# A nanobody interface with a TIGR03067 domain-containing protein

A loop tyrosine is the most distinctive residue at this site on a bacterial TIGR03067 domain-containing protein, and the starting nanobody surrounds it with both CDR and framework residues. All structures and binding effects described here are inferred by computation, not observed.

Target: MTASAFAQSAGPLTGTWTGDWGPSPTDRNNVTVELKWDGKSLTGTVNPGPNAVALQKSTFDAKTGAVHMEADAKSYGGRTVHYLIDGKVSGNTMTGSWNHDNRKGDFKITKK

Starting nanobody: QVQLQESGGGLVQAGGSLRLSCTYSGQFDSDYAIGWFRQAPGKERETVATIHNLLGSTQYADAVKGRFTISRDNAKDTVYLEMNSLKPEDTAVYYCASFRRSGGRIADPNWGQGTQVTVSS

Backbone model:
């Protein structure tokens, strides 16, 4: 085992990721995602602060760069909506898709 | 139809704080947002802050960034605007509204009645 194996461990995913998401190229919403990766577990929060939504489930496959995230969000008026979010990390960028009910779209976020 | 009612306005000295509340009723489509808008006498109504229905994405006017915070409490069907470091320029009638986004624009706004905020120097 060479010293380069340690350089490939966790850390690149941990941090603050900013960007946008939406159902079309013209309908975009700002988003911040705080992620923490400790080498085995991924946790995180969407839009940290007073309006935060915790990731209910989150996984990262370091070999492929695949990220899966799930969150429950409450609509105004009380319904809970479940997001399925699938992304791929390349460098400091993550891109992917989100889905809830019959609605879907994409996202792009970048780590600073 | 979504109905909105503002409260919490009043008279406050410059440098002071107020919290506005917007209580809403009805059901919202996933694309809707709630926002705070303001209108000073003789001026057009302007966006102050918005919060998206589901994931709570927010936006703020440049003039209020760092001083105002929009937040929500879905258990109480309420959206708040916490206003700190108030300036006389913040004097206006503040409106809560629900609206859709369409092509990046506000569409189909549904307005509350408004609440007066007056900031004295």
């Amino acid at each position: 085992m060479t010293a380069s194996a340690f350089a490939q461990s966790a850390g690149p995913l941990t941090g603050t990721w900013t960007g946008d998401w939406g159902p079309s190229p013209t309908d975009r919403n700002n988003v911040t995602v705080e992620l923490k990766w400790d080498g085995k577990s991924l946790t995180g929060t969407v839009n940290p602060g007073p309006n935060a939504v915790a990731l209910q489930k989150s996984t990262f496959d370091a070999k492929t760069g695949a990220v899966h995230m799930e969150a429950d969000a409450k609509s105004y008026g009380g319904r809970t909506v479940h997001y399925l979010i699938d992304g791929k990390v390349s460098g400091n960028t993550m891109t992917g898709s989100w889905n809830h009910d019959n609605r879907k779209g994409d996202f792009k976020i970048t780590k600073k | 139809q979504v109905q909105l009612q503002e409260s919490g306005g009043g008279l406050v000295q410059a440098g002071g704080s107020l919290r506005l509340s917007c209580t809403y009723s009805g059901q919202f489509d996933s694309d809707y947002a709630i926002g705070w808008f303001r209108q000073a006498p003789g001026k057009e109504r302007e966006t102050v802050a918005t919060i998206h229905n589901l994931l709570g994405s927010t936006q703020y006017a440049d003039a209020v960034k760092g001083r105002f915070t929009i937040s929500r409490d879905n258990a109480k069907d309420t959206v708040y605007l916490e206003m700190n470091s108030l300036k006389p320029e913040d004097t206006a009638v503040y409106y809560c509204a629900s609206f859709r986004r369409s092509g990046g624009r506000i569409a189909d706004p549904n307005w509350g009645q408004g609440t007066q905020v007056t900031v004295s120097s």

Numbering runs sequentially along each chain, without an antibody scheme. The tyrosine is target Tyr76; the site also includes a largely nonpolar patch formed by Trp21, Val53 and Tyr83, and the basic Arg79 and Arg103. Each round makes substitutions in the template, the best nanobody so far, and is ranked against it.

## Ser30 to Asp, Tyr32 to Ala

This CDR1 pair ranks better and becomes the template. Ser30 offered target Arg103 a hydrogen bond, whereas Asp30 forms salt bridges with Arg79 and Arg103 and rests against His100, although binder Asp29 loses its own bridge. Position 32 only grazes target Tyr76 in either form. Charge complementarity is the likelier explanation, but the substitutions are not separated.

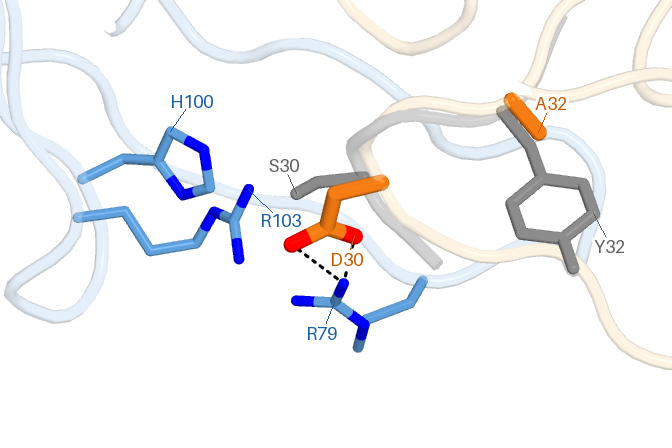
Ser30 to Asp and Tyr32 to Ala with target Arg79, His100 and Arg103 (old side chains gray, new ones orange, target residues blue). Throughout, dashed lines are the polar contacts of just the one model drawn; the description keeps to bonds found in a majority of the models.

## Phe28 to Ile, His52 to Leu, Ala107 to Val

The ranking is essentially unchanged, and the template stays. In CDR1, Ile28 lies against target Tyr76 as phenylalanine did. In CDR2, Leu52 keeps the contact with target Asn29, adding Trp21 and a backbone hydrogen bond to Tyr76. Position 107 in CDR3 makes no lasting contact. Small gains and losses may cancel.

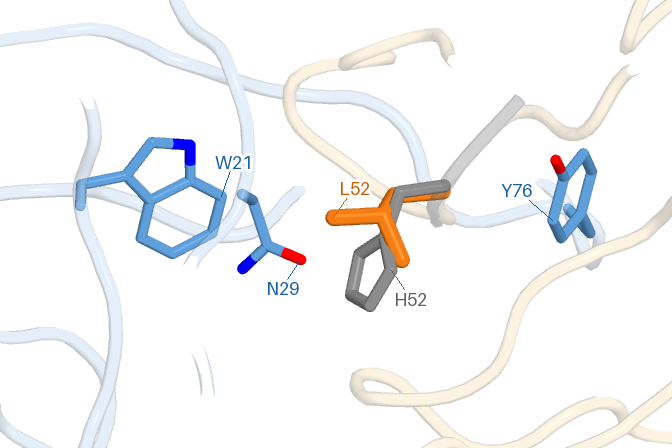
His52 to Leu with target Trp21, Asn29 and Tyr76.

## Asp30 to Ala, Asn53 to Ser

The variant ranks far worse. Alanine cannot form the salt bridges to target Arg79 and Arg103. In CDR2, the shorter Ser53 stays against target Ser75 and Tyr76 but loses the hydrogen bond to Ser75. Binder Asp29 regains Arg103, apparently without making up the difference.

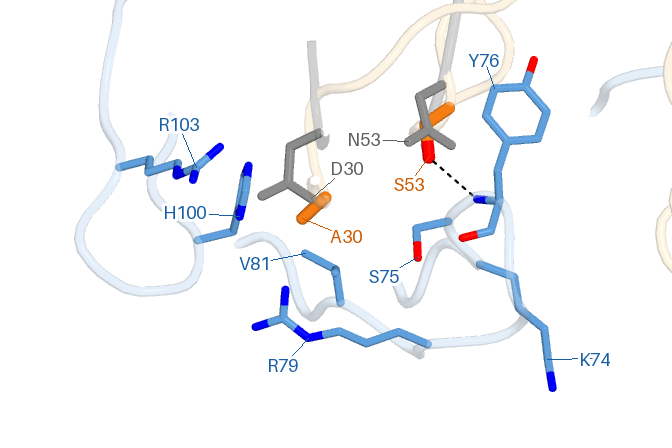
Asn53 to Ser and Asp30 to Ala with target Ser75, Tyr76, Arg79 and Arg103.

## Asp30 to Ser, Ile51 to Arg

These substitutions rank far worse, and no reliable binding mode is predicted. The first removes the salt bridges; the second places a long, charged side chain where CDR2 isoleucine lay against target Asn51. Since the starting design docks with Ser30, Arg51 is the stronger suspect.

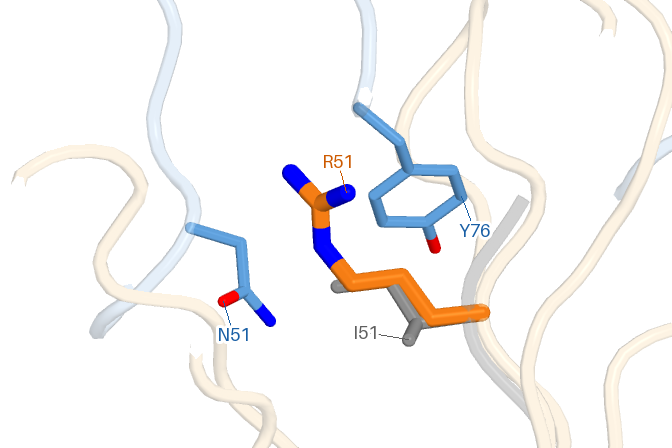
Ile51 to Arg, with the variant laid onto the earlier design's pose, near target Asn51 and Tyr76.

## Asp31 to Leu

This variant ranks level with the template and is not retained. Asp31, in CDR1, has no persistent contact in the template. Leucine leans on target Arg103 and binder Asp29 regains its salt bridge, perhaps offsetting hydrogen bonds lost to target Ser75, Arg28 and Asp27.

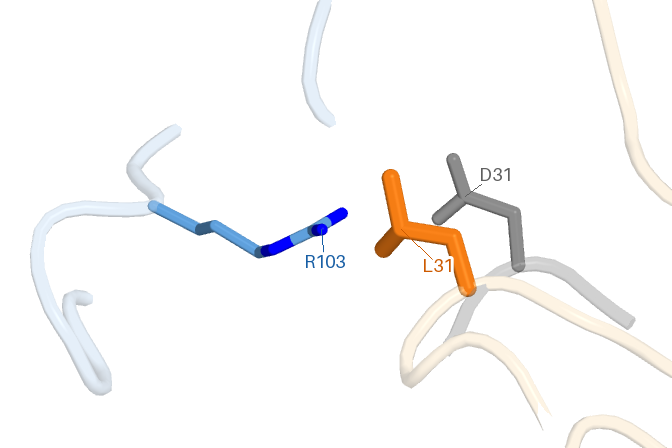
Asp31 to Leu beside target Arg103.

## Ile34 to Ser, Ser57 to Pro

Together these rank far worse. The small, polar Ser34 gives up the CDR1 isoleucine's contact with target Tyr76. In CDR2, Ser57 hydrogen-bonded to target Trp21, Asn47 and the Asn30 backbone, whereas proline, lacking both hydroxyl and amide hydrogen, merely rests on Asn29 and Asn30. Either loss could account for the decline.

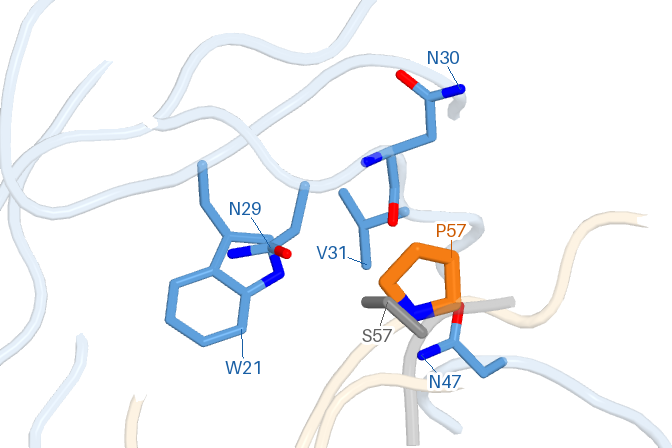
Ser57 to Pro with target Trp21, Asn29, Asn30 and Asn47.

## Asn53 to His, Arg101 to Asp, Gly103 to Asn

The combination ranks far worse. His53 still touches target Tyr76 but loses the hydrogen bonds to its backbone and to Ser75. In CDR3, Asp101 drops arginine's bond to the target Arg28 backbone, and Asn103 drops glycine's backbone bond to target Asp27. The damage may be shared between both loops.

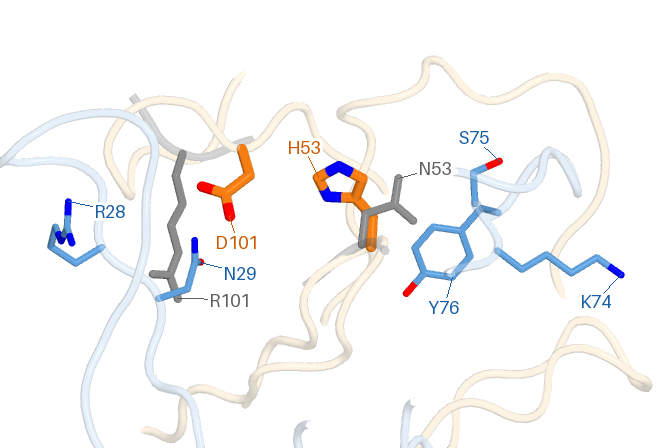
Asn53 to His and Arg101 to Asp with target Arg28, Asn29, Ser75 and Tyr76.

## Asp30 to Tyr, Leu55 to Phe, Ser57 to Ala

Here the design ranks far worse. Tyr30 trades salt bridges for packing, and Ala57 loses the serine's hydrogen bonds. In CDR2, Phe55 reaches beyond target Trp21 and Tyr83 to Val46, Val53, Ala71 and Ala73, while the binder loses contacts with target Pro50 and Asn51. The extra nonpolar contact does not appear to compensate.

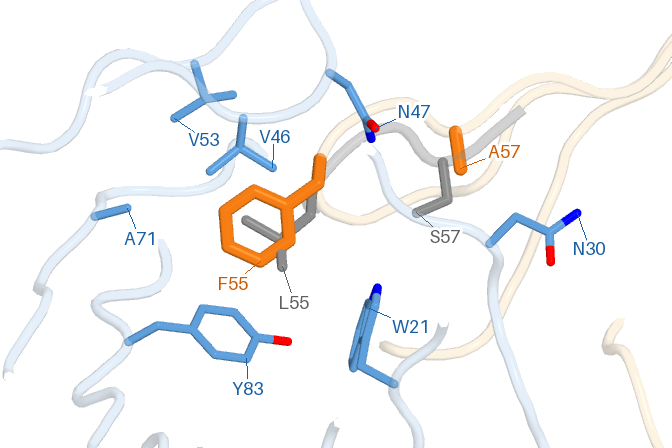
Leu55 to Phe and Ser57 to Ala with target Trp21, Asn47, Val53 and Tyr83.

## Asp30 to Lys, Thr58 to Arg

The pair ranks far worse, with no dependable placement on the target. Lys30 would put positive charge beside target Arg79 and Arg103, so repulsion is plausible. Thr58, in CDR2, only skimmed target Asn30 and Asn51, and the contribution of its replacement is unknown.

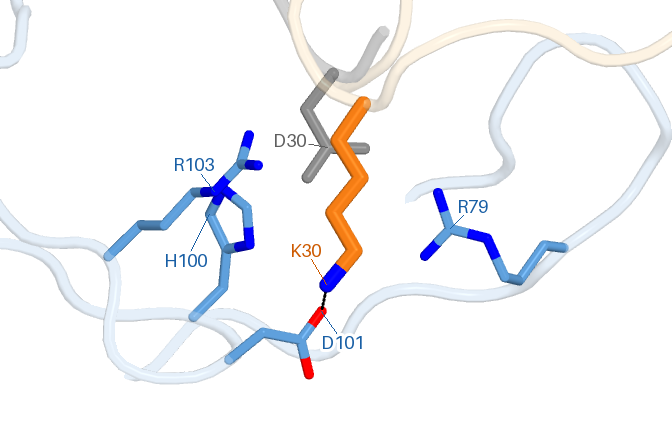
Asp30 to Lys with target Arg79, His100, Asp101 and Arg103.

## Ala33 to Ser, Leu55 to Trp

This variant ranks far worse. Position 33, in CDR1, remains marginal to target Tyr76. Trp55 covers the same broad patch as phenylalanine and hydrogen-bonds to target Tyr83, but bonds from binder Asn53 and Arg101 disappear. A bulky ring may displace neighbouring contacts, although the added contacts alone would not suggest so large a fall.

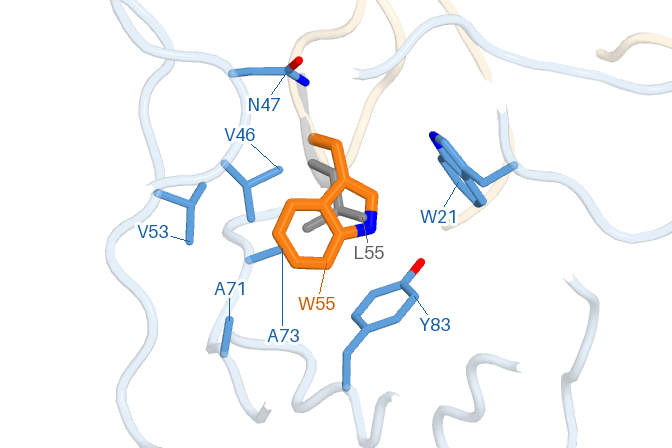
Leu55 to Trp with target Trp21, Val46, Val53, Ala71, Ala73 and Tyr83.

## Ile34 to Met, Asn53 to Asp, Ser102 to Arg

The new design ranks better, and all three substitutions enter the template. Met34 preserves the nonpolar contact with target Tyr76, while Arg102 in CDR3 has no stable partner. Asp53 leaves target Ser75 and Tyr76 to lie against Trp21 and hydrogen-bond to Asn29. Binder Leu54 gains target Lys74 and Tyr76, and Leu55 gains Val53.

This rearrangement of CDR2 may outweigh the loss of the Ile51 contacts and of the bridge from binder Asp30 to target Arg103, but no single substitution can be credited.

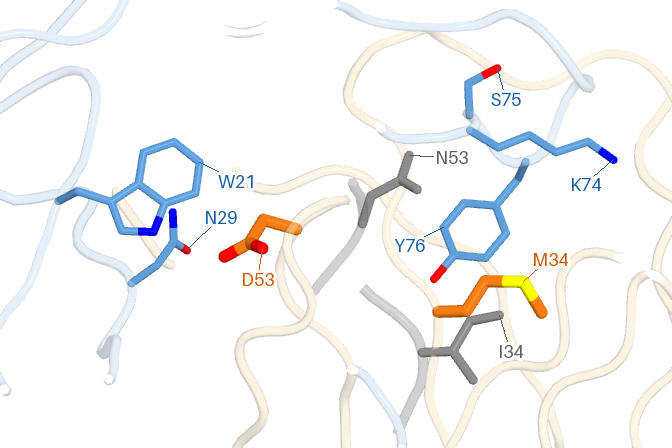
Asn53 to Asp and Ile34 to Met with target Trp21, Asn29, Ser75 and Tyr76.

## Ala33 to Met, Leu55 to Asp, Ser57 to His

Against the updated template this set ranks far worse, and its docking is unresolved. Asp55 would bring charge into the patch around target Trp21, Val53 and Tyr83, and His57 would replace a compact hydrogen-bonding side chain with a ring. Both are plausible liabilities; the effect of Met33 is unclear.

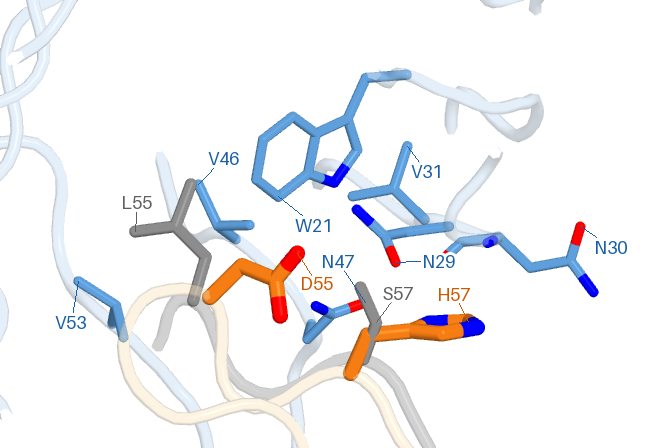
Leu55 to Asp and Ser57 to His, with the variant laid onto the earlier design's pose, near target Trp21, Asn30, Asn47 and Val53.

## Phe28 to Val, Ile51 to Gln, Ser57 to Asp

The result ranks far worse. Val28 retains contact with target Tyr76 and Gly77, and position 51 stays peripheral. Asp57 bonds to target Asn30 through its backbone but loses the hydrogen bond to Asn47, while binder Asp53 lets go of target Asn29. These changes point tentatively to position 57.

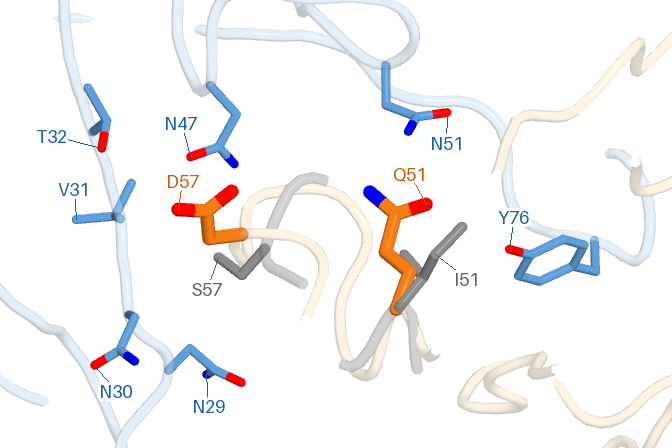
Ser57 to Asp and Ile51 to Gln with target Asn29, Asn30, Asn47, Asn51 and Tyr76.

## Leu54 to Met, Leu55 to Tyr, Ser57 to Gly

This altered CDR2 ranks far worse. Met54 abandons the leucine's contacts with target Lys74, Ser75, Tyr76 and Val81. Tyr55 shifts toward target Trp98, leaving Val53 and Asn47, and Gly57 loses the serine's hydrogen bonds. With binder Asp53 also detached from target Trp21 and Asn29, the loop appears to have lost its seating.

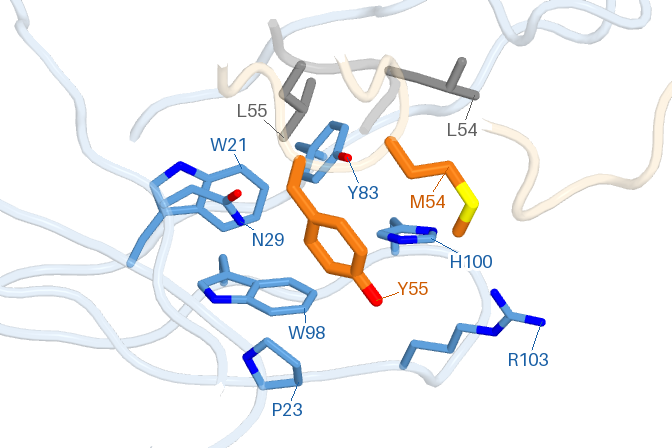
Leu55 to Tyr and Leu54 to Met, with the old binder laid onto the new pose, near target Trp21, Tyr83, Trp98 and His100.

## His52 to Leu

On its own, this substitution ranks better and is carried forward. Histidine only brushed target Asn29, whereas leucine sits against it. Binder Asp53 gives up packing there but gains a hydrogen bond to target Trp21, and Asp30 gains contact with target Val81, suggesting a closer fit. The earlier neutral result with Leu52 may reflect its accompanying substitutions or the different template.

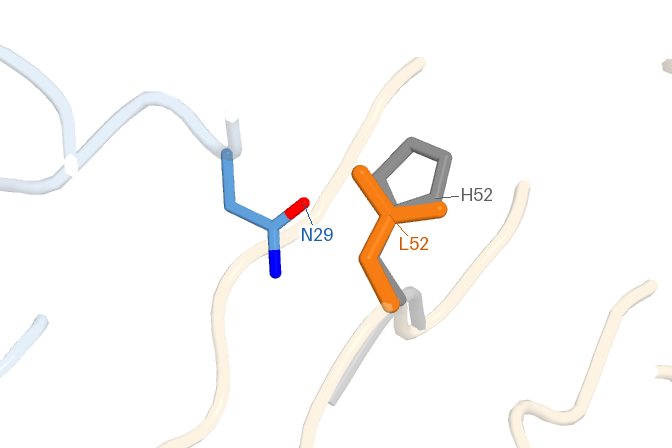
His52 to Leu beside target Asn29.

## Gly103 to Phe

The variant ranks far worse, leaving the template unchanged. Phenylalanine loses glycine's backbone hydrogen bond to target Asp27 and makes only glancing contact with Thr26 and Asp27. Asparagine lost the same bond, so this part of CDR3 may depend on glycine's small size or backbone freedom.

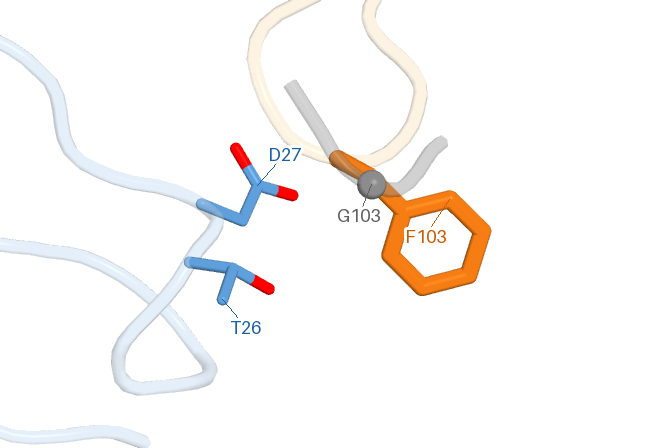
Gly103 to Phe with target Thr26 and Asp27.

## The resulting design and the requirements of the site

The best design ranks far better than the start and has a confidently predicted interface. It carries Asp30, Ala32, Met34, Leu52, Asp53 and Arg102.

Final nanobody: QVQLQESGGGLVQAGGSLRLSCTYSGQFDDDAAMGWFRQAPGKERETVATILDLLGSTQYADAVKGRFTISRDNAKDTVYLEMNSLKPEDTAVYYCASFRRRGGRIADPNWGQGTQVTVSS

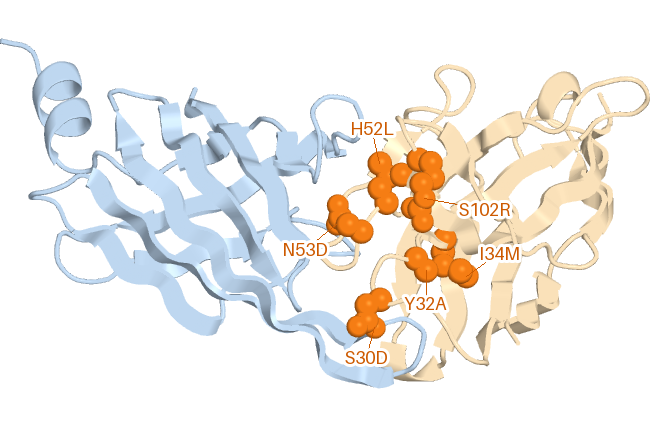
The whole final complex, with the target pale blue, the binder pale orange and side chains that differ from the start as orange spheres.

The predictions favor nonpolar side chains around target Tyr76, supplied by binder Tyr24, Phe28, Met34 and Leu54, with framework residues 70 to 72 supporting the interface at target Pro50, Asn51 and Lys74 to Tyr76. They favor an acid at binder position 30, facing target Arg79. Binder Asp31 pairs with target Arg103 in the final model, though leucine was tolerated there in an earlier template.

In CDR2, the favored pattern is Leu52 against target Asn29, Asp53 bonding to Trp21 and Asn29, Leu55 on the nonpolar patch, and Ser57 bonding to Trp21, Asn30 and Asn47. In CDR3, Arg101, Gly103 and Gly104 supply hydrogen bonds along target Asp27 to Asn29.

Replacing binder Gly103 is the clearest thing to avoid. On the less direct evidence of combined substitutions, the predictions also disfavor removing or reversing the charge at position 30, placing an aromatic ring or an acid at 55, and replacing Ser57.